The target is a YncE family protein from Pseudomonadota, and the sequence used here may be just one domain of it. The site consisted of strands and loops, mostly in the C-terminal part of the chain.

Target sequence: MVDPEDMGVAPLRRRIGTAPEGMTLGRDERTLYVIDRPNGTIHALDAATLEERARRTMRGEAVRVITQADGRLIVSNLADKSLSRLDPVTLAEDARLPLGTGAPGLNLAGDMLYASLENDHVAIIDLRTWAITGQFAAGAAPDAGVVL

Starting design, a 94-residue minibinder: SIKYSFSWYMKATDKNGKTVEFNSASESDDYDEALDGGVKSFKEAYDFIKKNYGDFKLPVFLLVSIGDKDKKNKKEESEKALEDFKDKVEEILK

Modelled complex:
């Protein structure tokens, strides 16, 4: 008898920060989304059994994924310098937003998304309109962020 | 040399419904100087907002960077710096 969650998933709950870079838990709390960065693939896995439910090869070097409140996924495509919005069940992409530079960091506050950019700025995205609504300068080479 | 940066962003709404944004960054080669500067500027802005705009519920975004182009062991270091910053800001927000 083997509990799939005991096979290596538990250590992820000990990481500093609330969202590991390349994975997110779905709104249903039963689907784990994981980016396989070398292959540019996002995987949807059953969180309990690790059975794969879906996969998608992303164009543009997916590096970060986050679950928004309505369950849809937001993926940062570093080389494409864009964000993708995906259906949580099929992983079908229904929107892509150009950022002009890569965004290694994503943080959510309700319907607002903060994308930490490689140009030392943070873009502010309104997820209701799927549009950049502002930005501000941050310190060089943004590394880590959190919304309180 | 290594630079530490502690940045924050928040938005306030005045009594007429107009929104204003506040942000700052504190940078120094000295970790404690950078951290203390970020916390101090946040507290000053927060106190100003409470006094002049009343309660607000907009999120506070905190960001930390270590301004070294070589990022090998910086992830763990930046995550710890973020926790230090978060702890001090949360003390102010209480």
């Amino acid at each position: 008898m083997v509990d799939p969650e005991d096979m290596g998933v538990a250590p992820l709950r000990r990481r500093i920060g609330t969202a590991p870079e390349g994975m997110t838990l779905g709104r249903d709390e039963r689907t784990l989304y994981v980016i396989d960065r070398p292959n540019g693939t996002i995987h949807a896995l059953d969180a309990a059994t690790l059975e794969e439910r879906a996969r998608r090869t992303m164009r543009g070097e997916a590096v970060r994924v986050i679950t928004q409140a309505d369950g849809r996924l937001i993926v940062s495509n570093l080389a494409d310098k864009s964000l993708s919005r995906l259906d949580p069940v099929t992983l079908a992409e229904d929107a892509r937003l150009p950022l002009g530079t890569g965004a290694p960091g994503l943080n959510l506050a309700g319907d607002m998304l903060y994308a930490s950019l490689e140009n030392d700025h943070v873009a502010i995205i309104d997820l209701r309109t799927w549009a950049i609504t502002g930005q501000f300068a941050a310190g060089a080479a943004p590394d880590a962020g959190v919304v309180l | 040399s290594i630079k530490y940066s502690f940045s924050w962003y928040m938005k306030a709404t005045d009594k007429n419904g107009k929104t204003v944004e506040f942000n700052s960054a504190s940078e120094s080669d000295d970790y404690d100087e950078a951290l203390d500067g970020g916390v101090k500027s946040f507290k000053e802005a927060y106190d100003f907002i409470k006094k002049n705009y009343g309660d607000f519920k907009l999120p506070v975004f905190l960001l930390v960077s270590i301004g070294d182009k070589d990022k090998k062991n910086k992830k763990e270091e930046s995550e710890k710096a973020l926790e230090d910053f978060k702890d001090k800001v949360e003390e102010i927000l209480k």

Every structure and binding outcome here was computed rather than measured.

In the starting model, the binder's third strand paired with the target's backbone between Asp143 and Leu148, with the first strand and second helix lying against the target alongside it. Each variant made one change to the incumbent, meaning the best design up to that point.

Once glutamate 90 to proline was introduced, the predicted interaction weakened sharply. Glu90, in the binder's second helix, had only grazed the target's Leu148, yet with proline the binder could not be placed reliably. Proline lacks the backbone NH that a helix uses for hydrogen bonding, so it probably distorted this helix. The change was dropped.

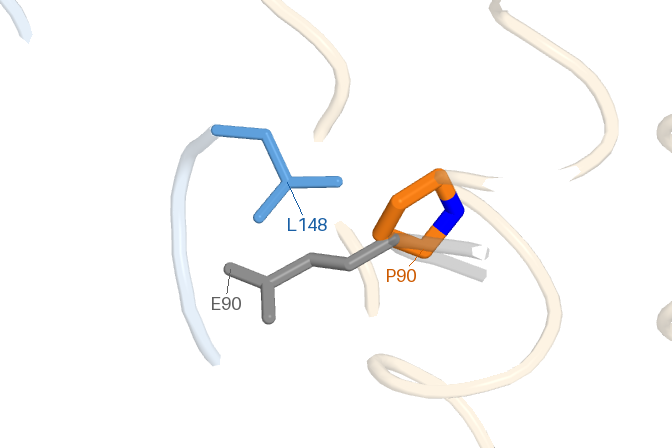
Glutamate 90 to proline near the target's Leu148, with the old side chain in gray, the new one in orange and target residues in blue. These views use one predicted model apiece and draw its polar contacts as dashes; the text counts only contacts that most of the models share.

Isoleucine 66 to glutamate, when placed in the incumbent, shifted predicted binding unfavorably and was discarded. Ile66, on the third strand, had made a backbone hydrogen bond to the target's Asp143, while the variant gave no trustworthy complex. Glutamate has the same backbone groups, so the likelier trouble was a negative charge near the aspartate, or the loss of a good strand former.

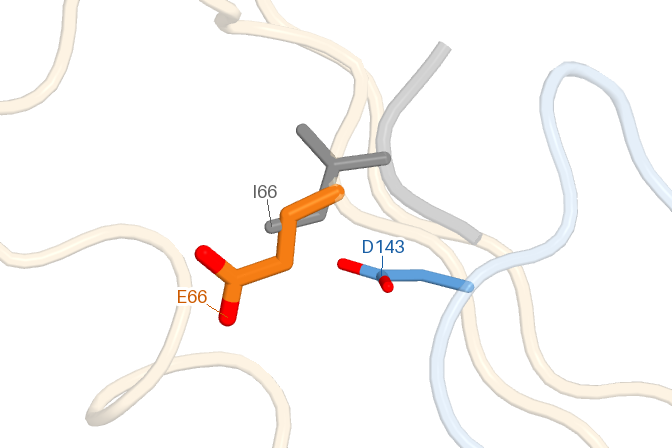
Isoleucine 66 to glutamate, with the target's Asp143.

Under the glutamate 79 to leucine variant, the modelled interaction was essentially unaffected. This second-helix position went from no stable contact to brushing the target's Thr18 and Ala144. Elsewhere, binder Ser5 gained a hydrogen bond to the target's Gly139 backbone, while binder Lys75 came near the target's similarly charged Arg64. These small gains and costs may have cancelled, and the incumbent stayed.

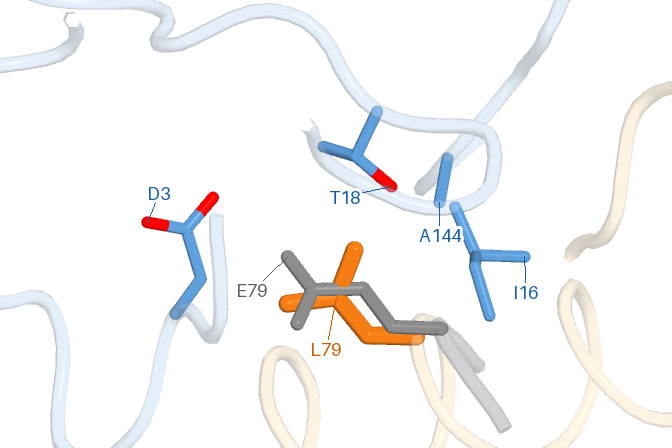
Leucine 79 in place of glutamate, with the target's Asp3, Ile16, Thr18 and Ala144.

For leucine 63 to asparagine, the predicted binding outlook was strongly negative. Leu63, in the pairing strand, had rested against the target's Ala138, and without it no dependable binding mode emerged. Burying a polar amide is costly unless it finds hydrogen-bond partners, which may explain the result. Leucine was retained.

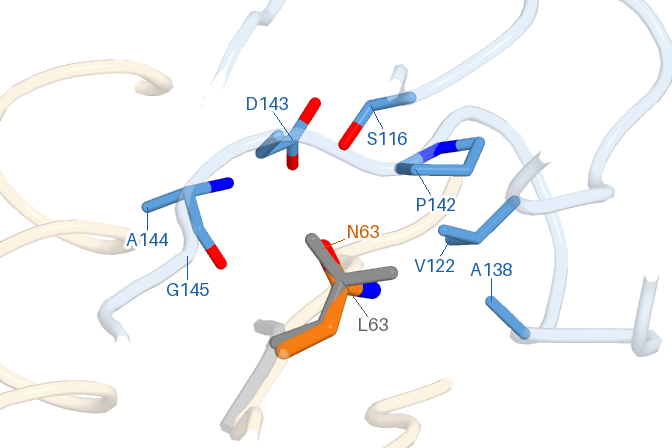
Leucine 63 to asparagine, among target residues including Val122, Ala138 and Pro142.

The methionine 10 to leucine variant was predicted to bind better, and it became the incumbent. Neither residue at this first-strand position touched the target consistently, so the contacts did not explain the gain. Leucine is less flexible and might have steadied the binder's own fold.

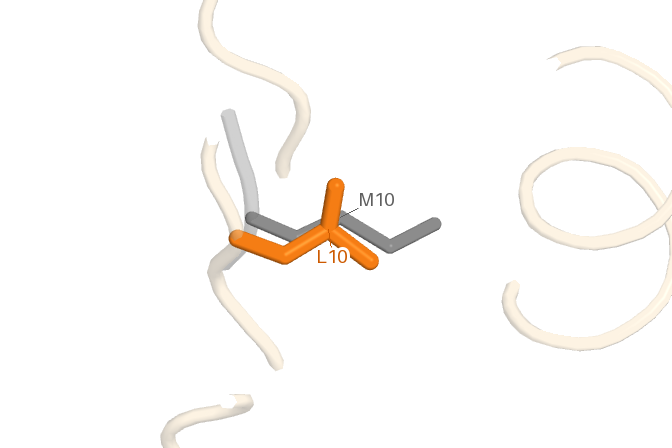
Methionine 10 to leucine, with no target residue close enough to draw.

In the tyrosine 9 to histidine variant, modelled recognition of the target was better. Tyr9, on the first strand, had lain against the target's Tyr114, Ile124 and Phe136. Histidine kept all of that and added a hydrogen bond to Tyr114, while binder Ser65 picked up contact with the target's Pro142. A compact ring with polar nitrogens seemed well suited to a hydrophobic patch bearing a hydroxyl. His9 was carried forward with Leu10.

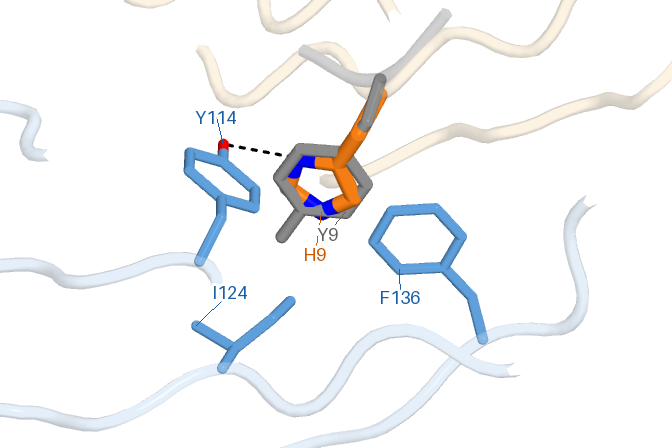
Tyrosine 9 to histidine, facing the target's Tyr114, Ile124 and Phe136.

With leucine 58 to asparagine introduced, the computed interaction persisted much as before. Both side chains at this third-strand position merely skimmed the target's Leu148, suggesting that little depended on their chemistry. Binder Ser7 lost its hydrogen bond to the target's Gly139, and binder Phe61 its contact with the target's Val147, at no clear cost. The change was not adopted.

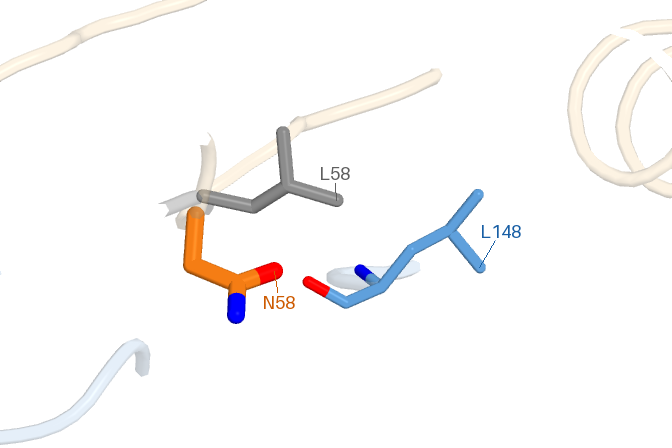
Leucine 58 to asparagine, beside the target's Leu148.

Phenylalanine 61 to valine shifted predicted binding heavily for the worse. From the third strand, Phe61 had reached the target's Asn107, Tyr114, Val122, Phe136, Gly145 and Val147, whereas the valine variant had no credible docked arrangement. Valine suits a strand but is much smaller, and presumably left this largely hydrophobic pocket unfilled. Phe61 stayed.

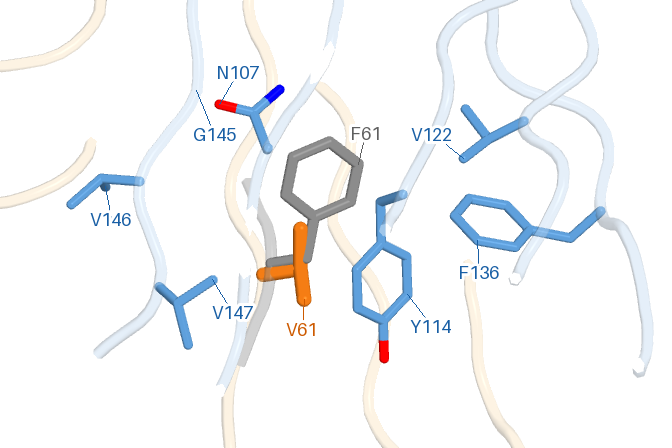
Phenylalanine 61 to valine, surrounded by target residues including Tyr114, Val122, Phe136 and Val147.

Under the proline 59 to isoleucine variant, the computed interaction was more favorable. Pro59, early in the third strand, had sat only loosely by the target's Ala109, Met112, Val147 and Leu148. Isoleucine settled against Ala109, Met112 and Tyr114, and neighboring binder Val60 gained packing with Leu148. Better hydrophobic coverage and a backbone more suited to a strand could both have helped. This became the incumbent.

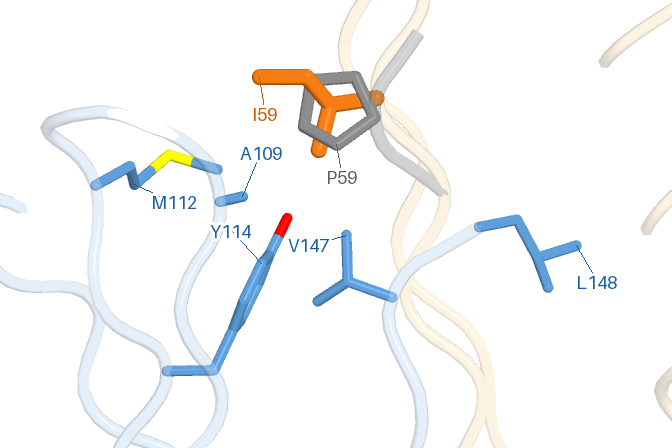
Proline 59 to isoleucine, with the target's Ala109, Met112, Tyr114, Val147 and Leu148.

For tryptophan 8 to proline, the modelled outlook was negative. Trp8 had made only glancing contact with the target's Phe136. Proline made no lasting contact, and binder Ile59 lost touch with the target's Ala109. Proline probably disturbed the first strand, and removing a large ring may also have loosened the fold. The change was rejected.

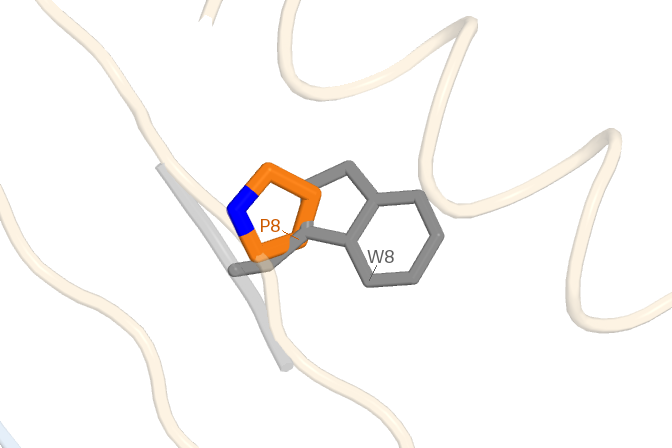
Tryptophan 8 to proline, with no target residue near enough to show.

The aspartate 68 to glycine variant was expected to bind about equally well. This binder loop position did not engage the target steadily in either form, which fitted its tolerance for losing a side chain. The incumbent was unchanged.

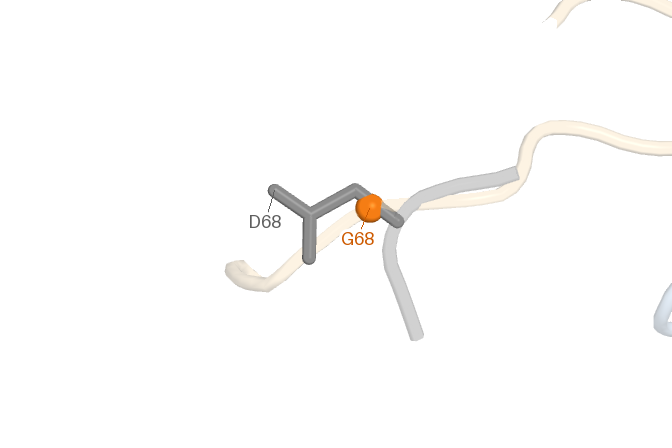
Aspartate 68 to glycine, with no target residue within drawing range.

In the isoleucine 59 to leucine variant, predicted recognition was poorer. Leucine met the same target residues, Ala109, Met112 and Tyr114, and binder Ser5 even gained contact with the target's Gly139, so the contacts did not account for the decline. One possibility was branching: isoleucine forks at the beta carbon, which favors strands, while leucine forks farther out. Ile59 remained.

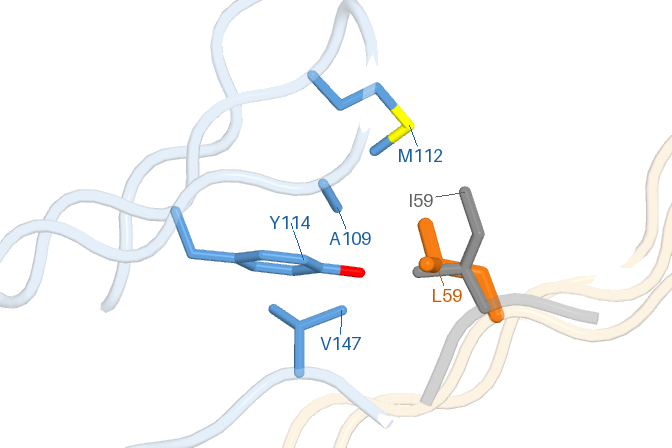
Isoleucine 59 to leucine, with the target's Ala109, Met112, Tyr114 and Val147.

Once serine 65 to isoleucine was introduced, the modelled interaction weakened greatly. Ser65, on the third strand, had nestled against the target's Gly139 and hydrogen-bonded to the backbone of Ala140. With isoleucine, the binder's placement became uncertain. A bulky side chain without a hydroxyl probably could neither fit against this loop nor satisfy its backbone, and serine was kept.

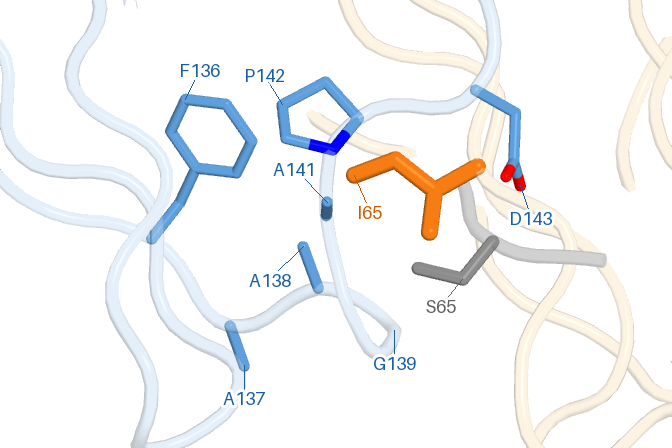
Serine 65 to isoleucine, beside target residues including Ala138, Gly139 and Pro142.

Lysine 75 to phenylalanine left predicted binding roughly where it was. This second-helix position traded a salt bridge with the target's Glu21 for contact with Pro20. Exposed salt bridges often contribute little, and a ring against proline may have made up the difference. The incumbent kept its lysine.

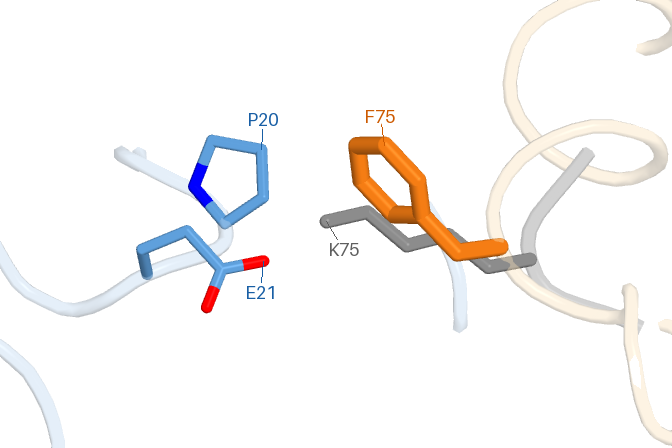
Lysine 75 to phenylalanine, with the target's Pro20 and Glu21.

Under the leucine 63 to isoleucine variant, the computed interaction was about the same, so the change was not taken up. In this incumbent Leu63 lay against the target's Pro142, and isoleucine kept that contact while adding Gly145. Considered alongside asparagine, this suggested that hydrophobicity mattered more here than exact shape.

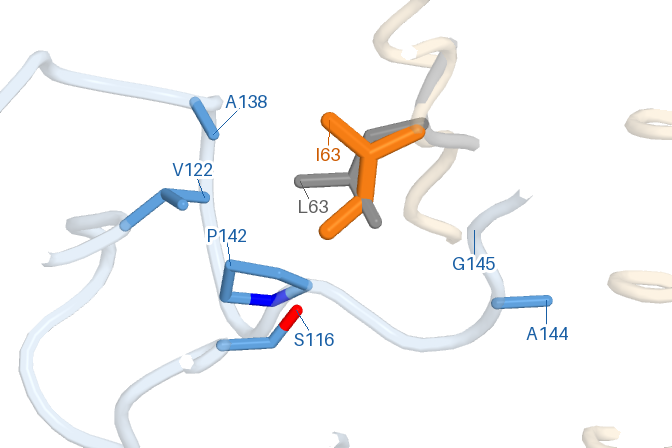
Leucine 63 to isoleucine, near target residues including Ala138, Pro142 and Gly145.

For isoleucine 59 to threonine, the predicted outlook was roughly neutral. Threonine held on to the target's Met112 but gave up Ala109 and Tyr114. It is smaller and more polar than isoleucine but also beta-branched, so its doing better than leucine hinted that strand preference counted for more than the extent of contact. Isoleucine stayed in place.

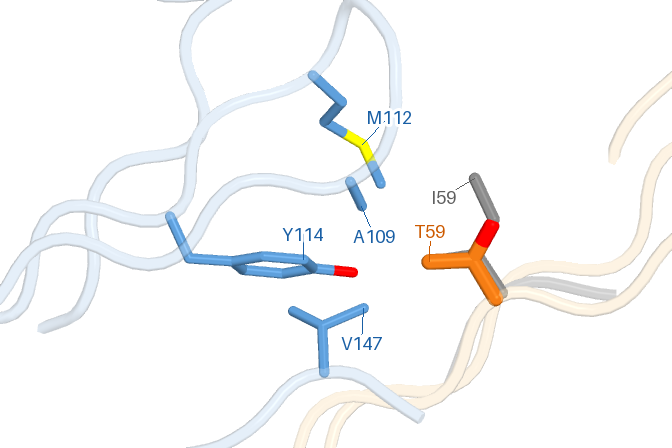
Isoleucine 59 to threonine, with the target's Ala109, Met112, Tyr114 and Val147.

The isoleucine 59 to methionine variant was predicted to bind worse and was set aside. Methionine reached the target's Ala109 and Met112 but not Tyr114. Since threonine had lost Tyr114 without penalty, the missing beta branch was the more consistent explanation, with proline, leucine and methionine all trailing isoleucine.

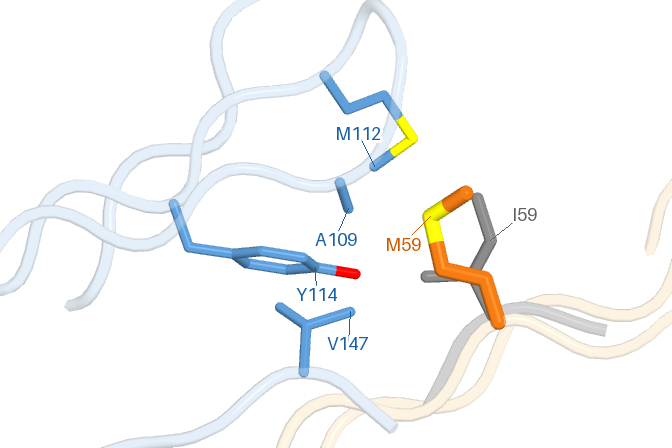
Isoleucine 59 to methionine, with the target's Ala109, Met112, Tyr114 and Val147.

The best design overall combined methionine 10 to leucine, tyrosine 9 to histidine and proline 59 to isoleucine. It was predicted to bind far better than the starting design, with a confidently modelled interface.

Final sequence: SIKYSFSWHLKATDKNGKTVEFNSASESDDYDEALDGGVKSFKEAYDFIKKNYGDFKLIVFLLVSIGDKDKKNKKEESEKALEDFKDKVEEILK

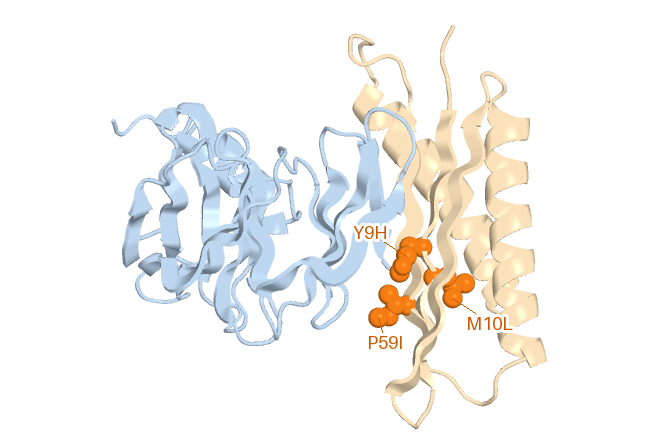
The final complex, with the target in pale blue, the binder in pale orange and side chains that differ from the start as orange spheres.

For this target, the predictions favor a binder strand that pairs with the exposed backbone from Asp143 to Leu148, here through binder residues 60, 62, 64 and 66. Along that strand they favor a beta-branched residue at 59, a large aromatic at 61, a hydrophobic side chain at 63 and a small hydrogen-bonding one at 65. On the first strand, they favor histidine at 9 against the target's Tyr114 and, for less clear reasons, leucine at 10. The second helix completed the modelled interface, with binder Lys74 and Ser78 meeting the target's Asp143, Leu82 covering Ala144 to Val146, and Lys86 and Val89 lying against Leu148.

Binder positions 58, 68, 75 and 79 each tolerated the change tried. The predictions argue against proline at 8 or 90, leucine or methionine at 59, shrinking Phe61, a polar residue at 63, bulk at 65 and a negative charge at 66.